Mutating a nanobody against a Telluria peptide

The target was a putative modified peptide from the Telluria group.

Target sequence: METVIGSDIDTVLDKLSRDDAFRAWVLDDPAAALASVGVAIDPRELPAIRSLPSKEVVMSARLAIKAKLASSAGAIPFFLSGKL

Starting nanobody, numbered sequentially rather than by an antibody scheme: QWQLVESGGGLVQAGGSLRLSCTASGFTVSTFIMGWYRQTAGNEREWVALIFTSGGTKYADSVKGRFTISRDNAKNTVYLQMNSLKPEDTAVYYCTAFKEPPGRGLLKYWGQGTPVTVSS

The predicted pose of the binder on its target:
């Protein structure tokens, strides 16, 4: 049984770097979009105003973004607010 | 020590209904985001439903209007009521639990799964 969701974070970053439909879904309904790739965050903790880095930034900074998202419960909402 | 035990799977005719149960031991379901995922052979697990600590729910588009997730805190159990079943609902169904402990990131736990076969 997995206690850290590192492989799910890889899936999120793969889609954010390549998939325009997924990027739009994350901006529209982040709780459902994240659930679709195995990540559950309470919608009340997600920011009302959302922003994503460009596909190029996600690709170029992938290891740093993954490390941050995997290490902190609050990192996913922070990331979705437009911070790296 | 922590366990999720799914039950209620089986063989059912298309158009029929099943209710899956997931009983937790070692933790209290109301303090976790609980959910159901399903998997067919050779594919990744597919999201089905979530129930949040608030009691709010979300569903995959493919099951909206047919499936209902619910929670009975007194029994420490989460249910998936599946109605109007289709052959494409055939899968192994997994109960999941998500927790955000301080300083640990998001943790995810799975049950062992309960198989559901929907025949035409």
């Amino acid at each position: 049984m997995e206690t850290v969701i590192g492989s799910d974070i890889d899936t999120v970053l793969d889609k954010l770097s390549r998939d325009d439909a997924f990027r739009a879904w994350v901006l529209d309904d982040p709780a459902a979009a994240l659930a679709s790739v195995g990540v559950a965050i309470d919608p009340r903790e997600l920011p009302a105003i959302r922003s994503l880095p460009s596909k190029e930034v996600v690709m170029s900074a992938r290891l740093a973004i993954k490390a941050k998202l995997a290490s902190s419960a609050g990192a996913i909402p922070f990331f979705l607010s437009g911070k790296l | 020590q922590w366990q999720l035990v799914e039950s209620g799977g089986g063989l059912v005719q298309a158009g029929g209904s099943l209710r899956l149960s997931c009983t937790a031991s070692g933790f209290t379901v109301s303090t976790f985001i609980m959910g159901w995922y399903r998997q067919t052979a050779g594919n990744e697990r597919e999201w089905v439903a979530l129930i949040f600590t608030s009691g709010g729910t979300k569903y995959a588009d493919s099951v909206k209007g047919r499936f209902t997730i619910s929670r009975d805190n007194a029994k420490n159990t989460v249910y998936l009521q599946m109605n109007s079943l289709k052959p494409e609902d055939t899968a192994v169904y997994y109960c999941t639990a998500f927790k955000e402990p301080p300083g640990r990131g998001l943790l995810k736990y799975w049950g062992q799964g309960t198989p559901v076969t929907v025949s035409s």

All structures here were computer models, and their binding effects were predicted, not measured.

Trial 1 changed G to R at position 105, in the nanobody's CDR3 loop, and the modelled interface improved. The glycine had only grazed target residues A70 to A73. The arginine rested against A70 and hydrogen-bonded to its backbone, so the extra reach of a long polar side chain probably helped. This design became the running best.

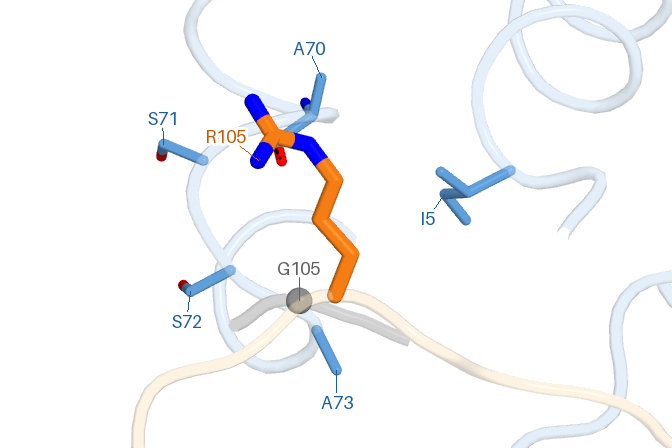
G to R at position 105 near target A70 to A73, with the old side chain in gray, the new one in orange and target residues in blue. Dashes in these pictures mark polar contacts in a single prediction; the text goes by what most predictions agree on, which may be fewer bonds.

Trial 2 combined I to N at position 33 in CDR1 with P to G at 102 and R to Y at 104 in CDR3. The result was a predicted gain. Where the isoleucine had lain against target A40, I41 and D42, the asparagine made a hydrogen bond to the backbone of A40. Position 102 had no lasting contact either way, and 104 moved its faint touch from target S72 and A73 to I9. The nanobody also shifted: its S54 gained a hydrogen bond to target D42, while CDR3 lost packing on target A70 and A73. The new bonds may have outweighed that loss, though no single mutation can be credited. All three were carried forward.

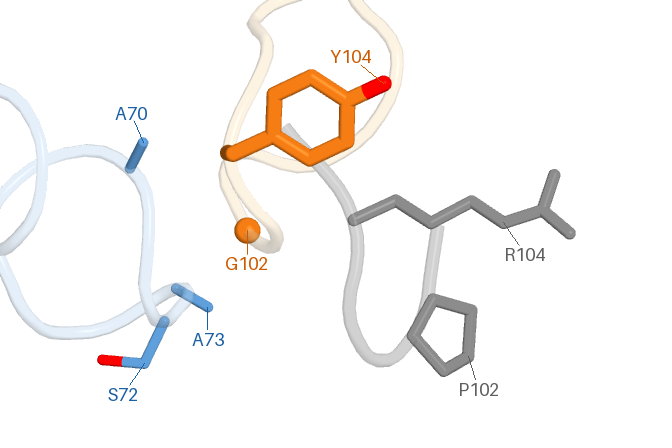
R to Y at position 104 and P to G at 102 near target A70, S72 and A73, with the old binder overlaid on the new pose.

Trial 3 changed G to Y at position 103, R to V at 105 and L to K at 107, which together were predicted to be neutral. The tyrosine reached target S72 and A73, where glycine had made no stable contact. Positions 105 and 107 both left target I5, the valine for V39 and the lysine for a salt bridge with E2. Gains and losses may have cancelled, and the running best stayed.

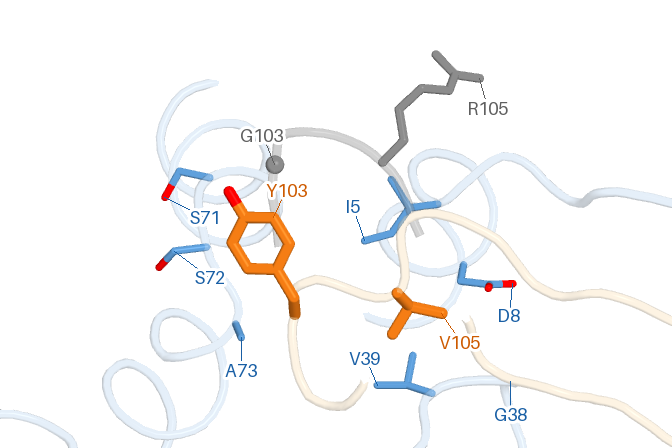
R to V at position 105 and G to Y at 103 near target I5, V39, S72 and A73, with the old binder overlaid on the new pose.

Trial 4, G to L at position 56 in CDR2, made no appreciable difference to predicted binding. Unlike the glycine, the leucine lay against target P43 and R44, and the nanobody's N33 added packing on target A40. The contacts do not explain why this brought no benefit. The mutation was not kept.

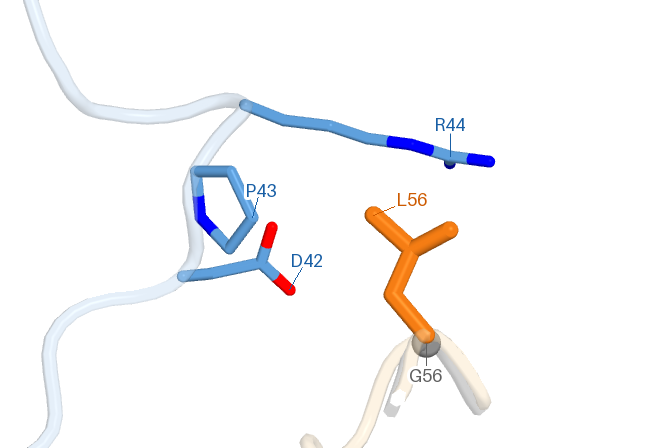
G to L at position 56, beside target D42, P43 and R44.

Trial 5 changed L to Y at position 107 and was predicted to be neutral. The ring kept the leucine's contact with target I5 and extended to T3. The extra bulk seemed to be tolerated without adding much, and leucine stayed.

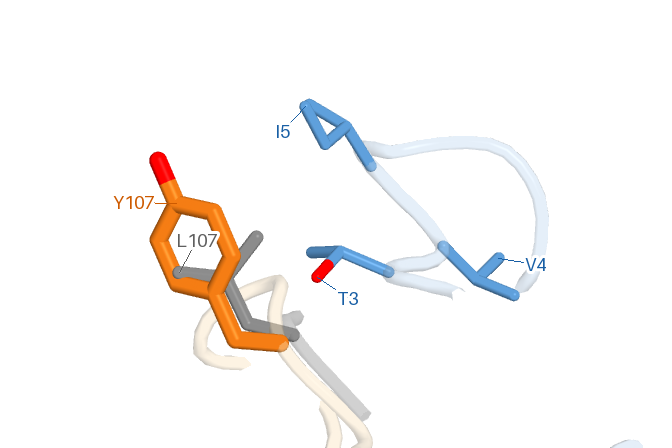
L to Y at position 107, beside target T3, V4 and I5.

In trial 6, N to T at position 33 was predicted to be deleterious. The hydrogen bond to the backbone of target A40 disappeared, leaving only a glancing contact. Threonine is polar too, but it is shorter and probably could not reach. Asparagine was retained.

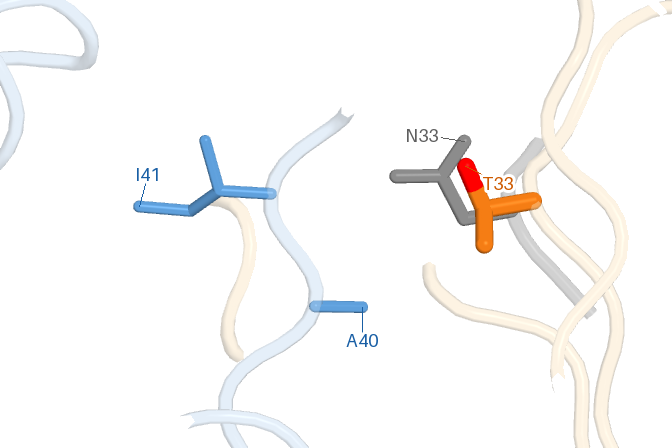
N to T at position 33, beside target A40 and I41.

Trial 7 brought together K to N at position 58, Y to R at 104 and L to M at 107. The modelled interface deteriorated sharply. Position 58 lost its salt bridge to target D29 and its packing on A31, methionine gave up the contact with target I5, and 104 remained peripheral. The nanobody's K108 also lost its hydrogen bond to the backbone of target G38. The missing charge pair was a plausible contributor, but was not tested alone. The set was discarded.

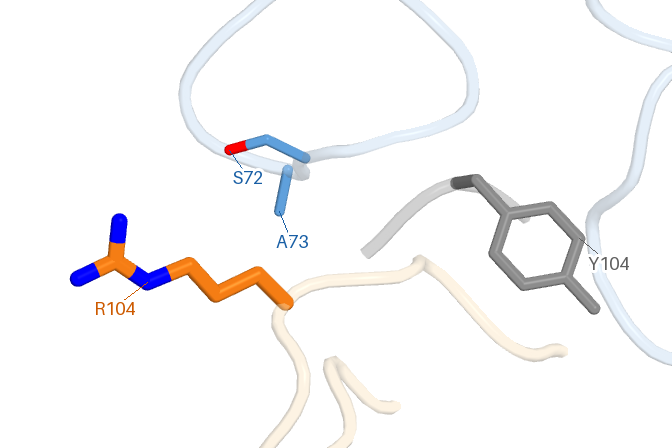
Y to R at position 104 near target S72 and A73, with the old binder overlaid on the new pose.

Trial 8 changed S to R at position 54, G to H at 102 and Y to G at 109. By the model, this variant was much less likely to bind, and it was dropped. It could not be placed reliably on the target, so its contacts are unknown. The serine had hydrogen-bonded to target D42 and the tyrosine had rested on target M1, and removing either could have mattered.

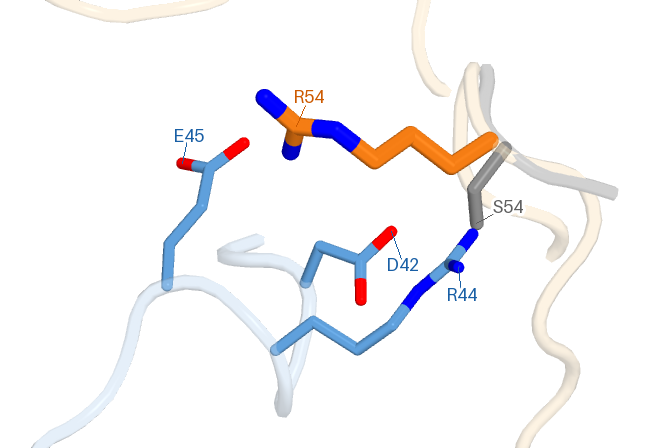
S to R at position 54 near target D42, R44 and E45, with the variant overlaid on the earlier pose.

With G to M at position 102, trial 9 left predicted binding about level. The methionine merely brushed target A70 from a position that had been out of steady contact, while the nanobody's W47 lost its packing on target S36. Position 102 appeared to contribute little directly, and glycine stayed.

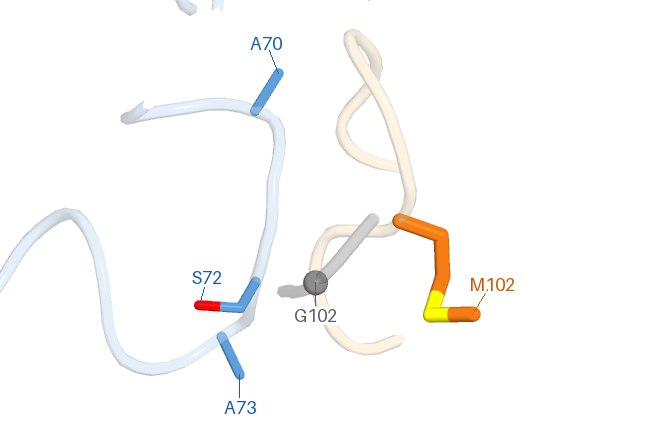
G to M at position 102, near target A70, S72 and A73.

Trial 10 changed F to I at position 52, L to Q at 107 and Y to V at 109, for a large predicted loss. No dependable binding arrangement emerged. The phenylalanine had covered target I41, D42 and P43, the leucine target I5 and the tyrosine target M1. Shrinking both rings while making 107 polar may have removed too much nonpolar surface. The running best was unchanged.

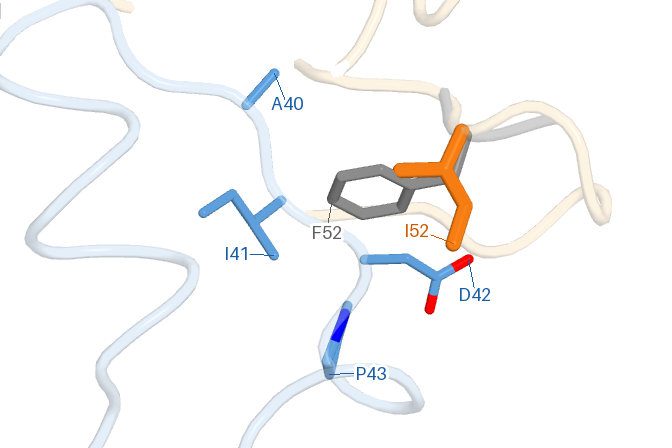
F to I at position 52 near target A40 to P43, with the variant overlaid on the earlier pose.

Trial 11 combined T to E at position 31, L to V at 50 and G to L at 56, and the design was predicted to bind better. Position 31 had no stable contact before or after, and the smaller valine drew back from target A35 and A40. The new leucine met target P43 and R44, while the nanobody's N33 and K58 gained packing on target A40 and D29, respectively. Since L56 alone had been neutral in trial 4, the gain apparently needed at least one of its companions, although the contacts do not show why. This became the running best.

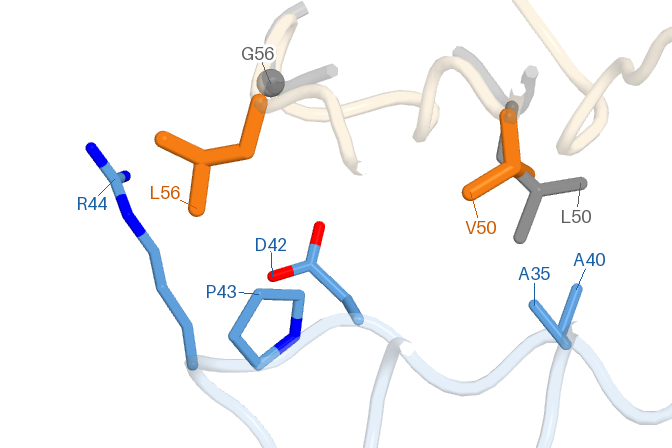
L to V at position 50 and G to L at 56, with target A35, A40, P43 and R44.

Trial 12 changed K to E at position 58, Y to L at 104 and Y to H at 109. The modelled interface deteriorated. The salt bridge with target D29 gave way to neighbouring negative charges, whose repulsion was a likely cost. The histidine touched target M1 and E2 but lacked the tyrosine's hydrogen bond to E2, while the leucine kept contact with target A70 and added I9. None was kept.

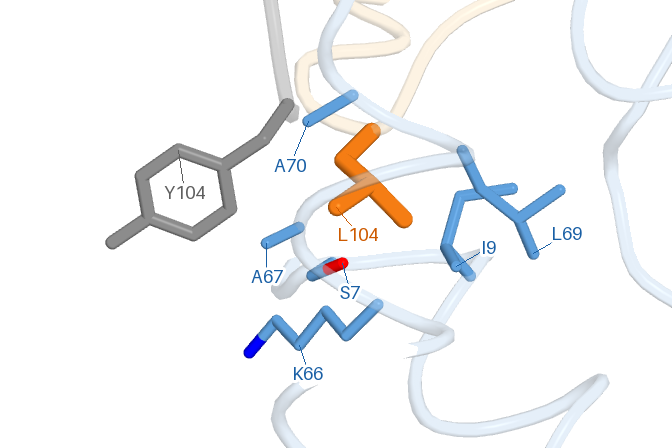
Y to L at position 104, with target residues including I9 and A70.

In trial 13, N to I at position 33, S to N at 54 and R to Y at 105 were predicted to be strongly deleterious as a set. Position 33 still touched target A40 but lost the backbone hydrogen bond, and 54 lost its bond to target D42. The tyrosine only skimmed target A70, though the arginine by now had no lasting contact itself. Packing by the nanobody's F52, L56 and K58 also thinned, suggesting that the lost bonds had helped seat CDR2. The variant was set aside.

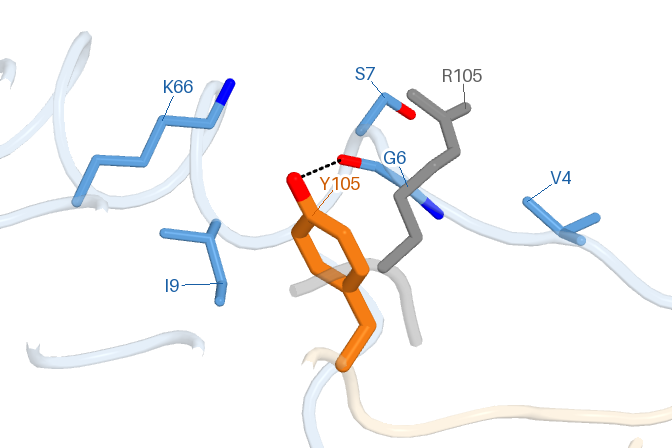
R to Y at position 105, with target V4, G6, S7, I9 and K66.

Trial 14 changed S to G at position 54, F to S at 98 and Y to H at 104, and was predicted to bind far worse. The glycine still bonded to target D42, through its own backbone, but serine gave up most of the ring's contact with target A40. The histidine traded packing on target A70 for a hydrogen bond to the S71 backbone. Elsewhere, the nanobody's E100 met target I41 and its L56 left target R44. Uncovering A40 may have been costly, though that change was not isolated. The running best held.

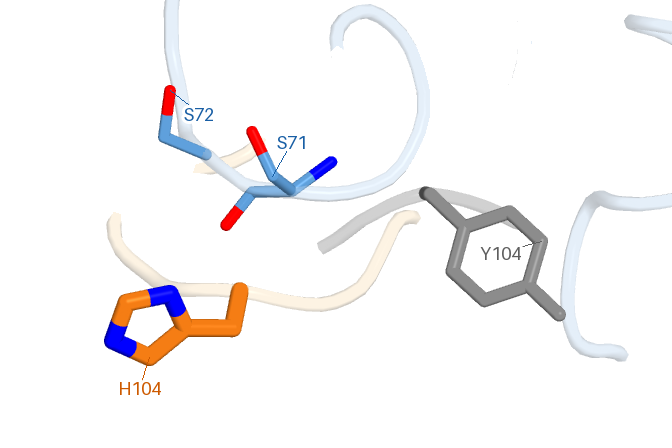
Y to H at position 104 near target S71 and S72, with the old binder overlaid on the new pose.

Trial 15 introduced V to Y at position 50, L to F at 106 and Y to F at 109. A large predicted loss followed, with no trustworthy placement on the target. Bulky rings may have crowded target A35 and A40 from position 50, or V39 from 106, and phenylalanine at 109 lacked the hydroxyl that may have bonded to target E2. All three were dropped.

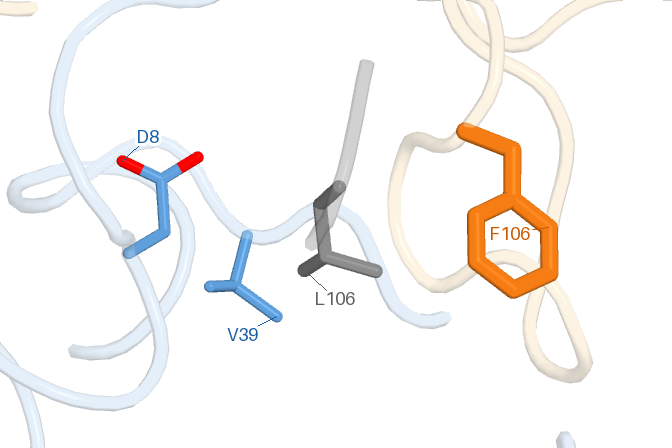
L to F at position 106 near target D8 and V39, with the variant overlaid on the earlier pose.

Trial 16, L to K at position 56, made the nanobody much less likely to bind, by the model. The leucine had lain against target P43 and R44, whereas the lysine variant found no convincing fit. Glycine had been tolerated here, so lost packing alone seems an insufficient reason, and a positive charge beside R44 is the likelier one. Leucine stayed.

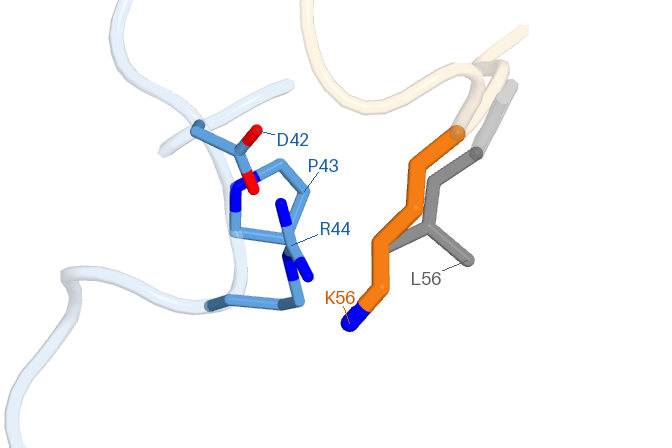
L to K at position 56, beside target D42, P43 and R44.

Trial 17 changed S to H at position 54 and gave a predicted loss. The histidine kept a hydrogen bond to target D42 and added both a hydrogen bond and packing with R44. These richer contacts do not account for the outcome. Serine was retained.

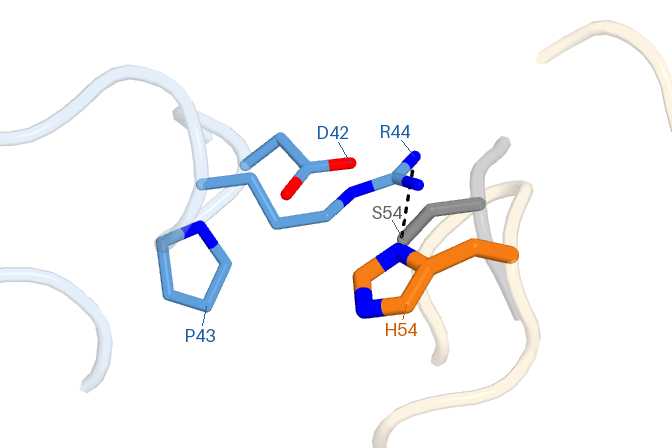
S to H at position 54, beside target D42, P43 and R44.

Trial 18 changed F to L at position 52, L to I at 106 and Y to L at 109, and the modelled interface deteriorated greatly. The variant's position on the target was uncertain. Previously, the phenylalanine had spanned target A31 and A40 to P43, the leucine had met target V39, and the tyrosine had bonded to target E2. All the replacements were hydrophobic, which suggests that shape or hydrogen bonding mattered too. None was adopted.

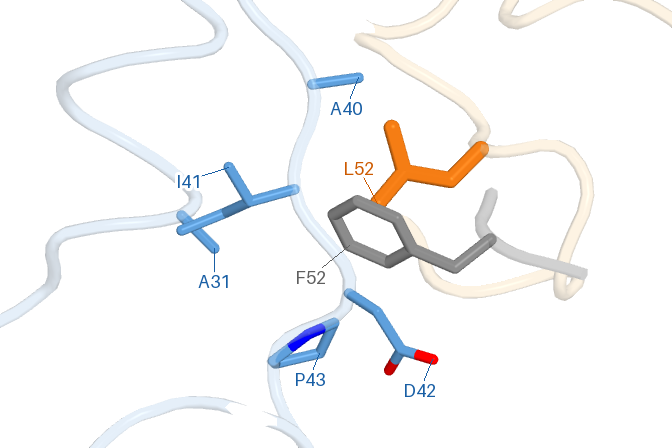
F to L at position 52, with target A31 and A40 to P43.

The best design overall came from trial 11, with E31, N33, V50, L56, G102, Y104 and R105 as its differences from the start. It was predicted to bind far better than the starting nanobody, with moderate confidence in the modelled interface.

Final sequence: QWQLVESGGGLVQAGGSLRLSCTASGFTVSEFNMGWYRQTAGNEREWVAVIFTSGLTKYADSVKGRFTISRDNAKNTVYLQMNSLKPEDTAVYYCTAFKEPGGYRLLKYWGQGTPVTVSS

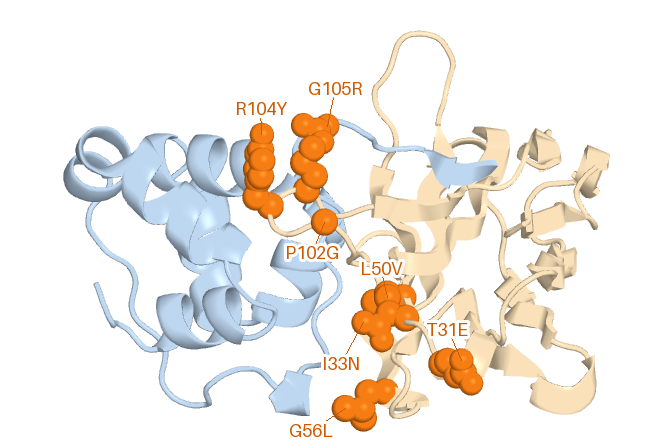
The whole final complex, with the target in pale blue, the binder in pale orange and the side chains that differ from the start as orange spheres.

Overall, the predictions favored a binder that surrounded the target's A40 to R44 stretch: asparagine at 33 to reach the A40 backbone, a small serine at 54 for D42, aromatic rings at 52 and 98, and leucine at 56 against P43 and R44, in company with E31 and V50. Lysines at 58 and 108 paired with the target's acidic D29 and D8. The nanobody's Y37 and W47 held the target helix around A35, while its residues 106 to 110 met target V39 and the N-terminal strand through nonpolar contacts and hydrogen bonds. The preferences at 52, 58, 98, 106 and 109 rested on combined mutations, and 37, 47, 108 and 110 were never varied.

The predictions directly disfavored threonine at 33, histidine at 54 and lysine at 56. Less directly, they argued against an acid facing target D29, against replacing the rings at 52, 98 and 109 with smaller side chains, and against assuming that more contacts make a better design.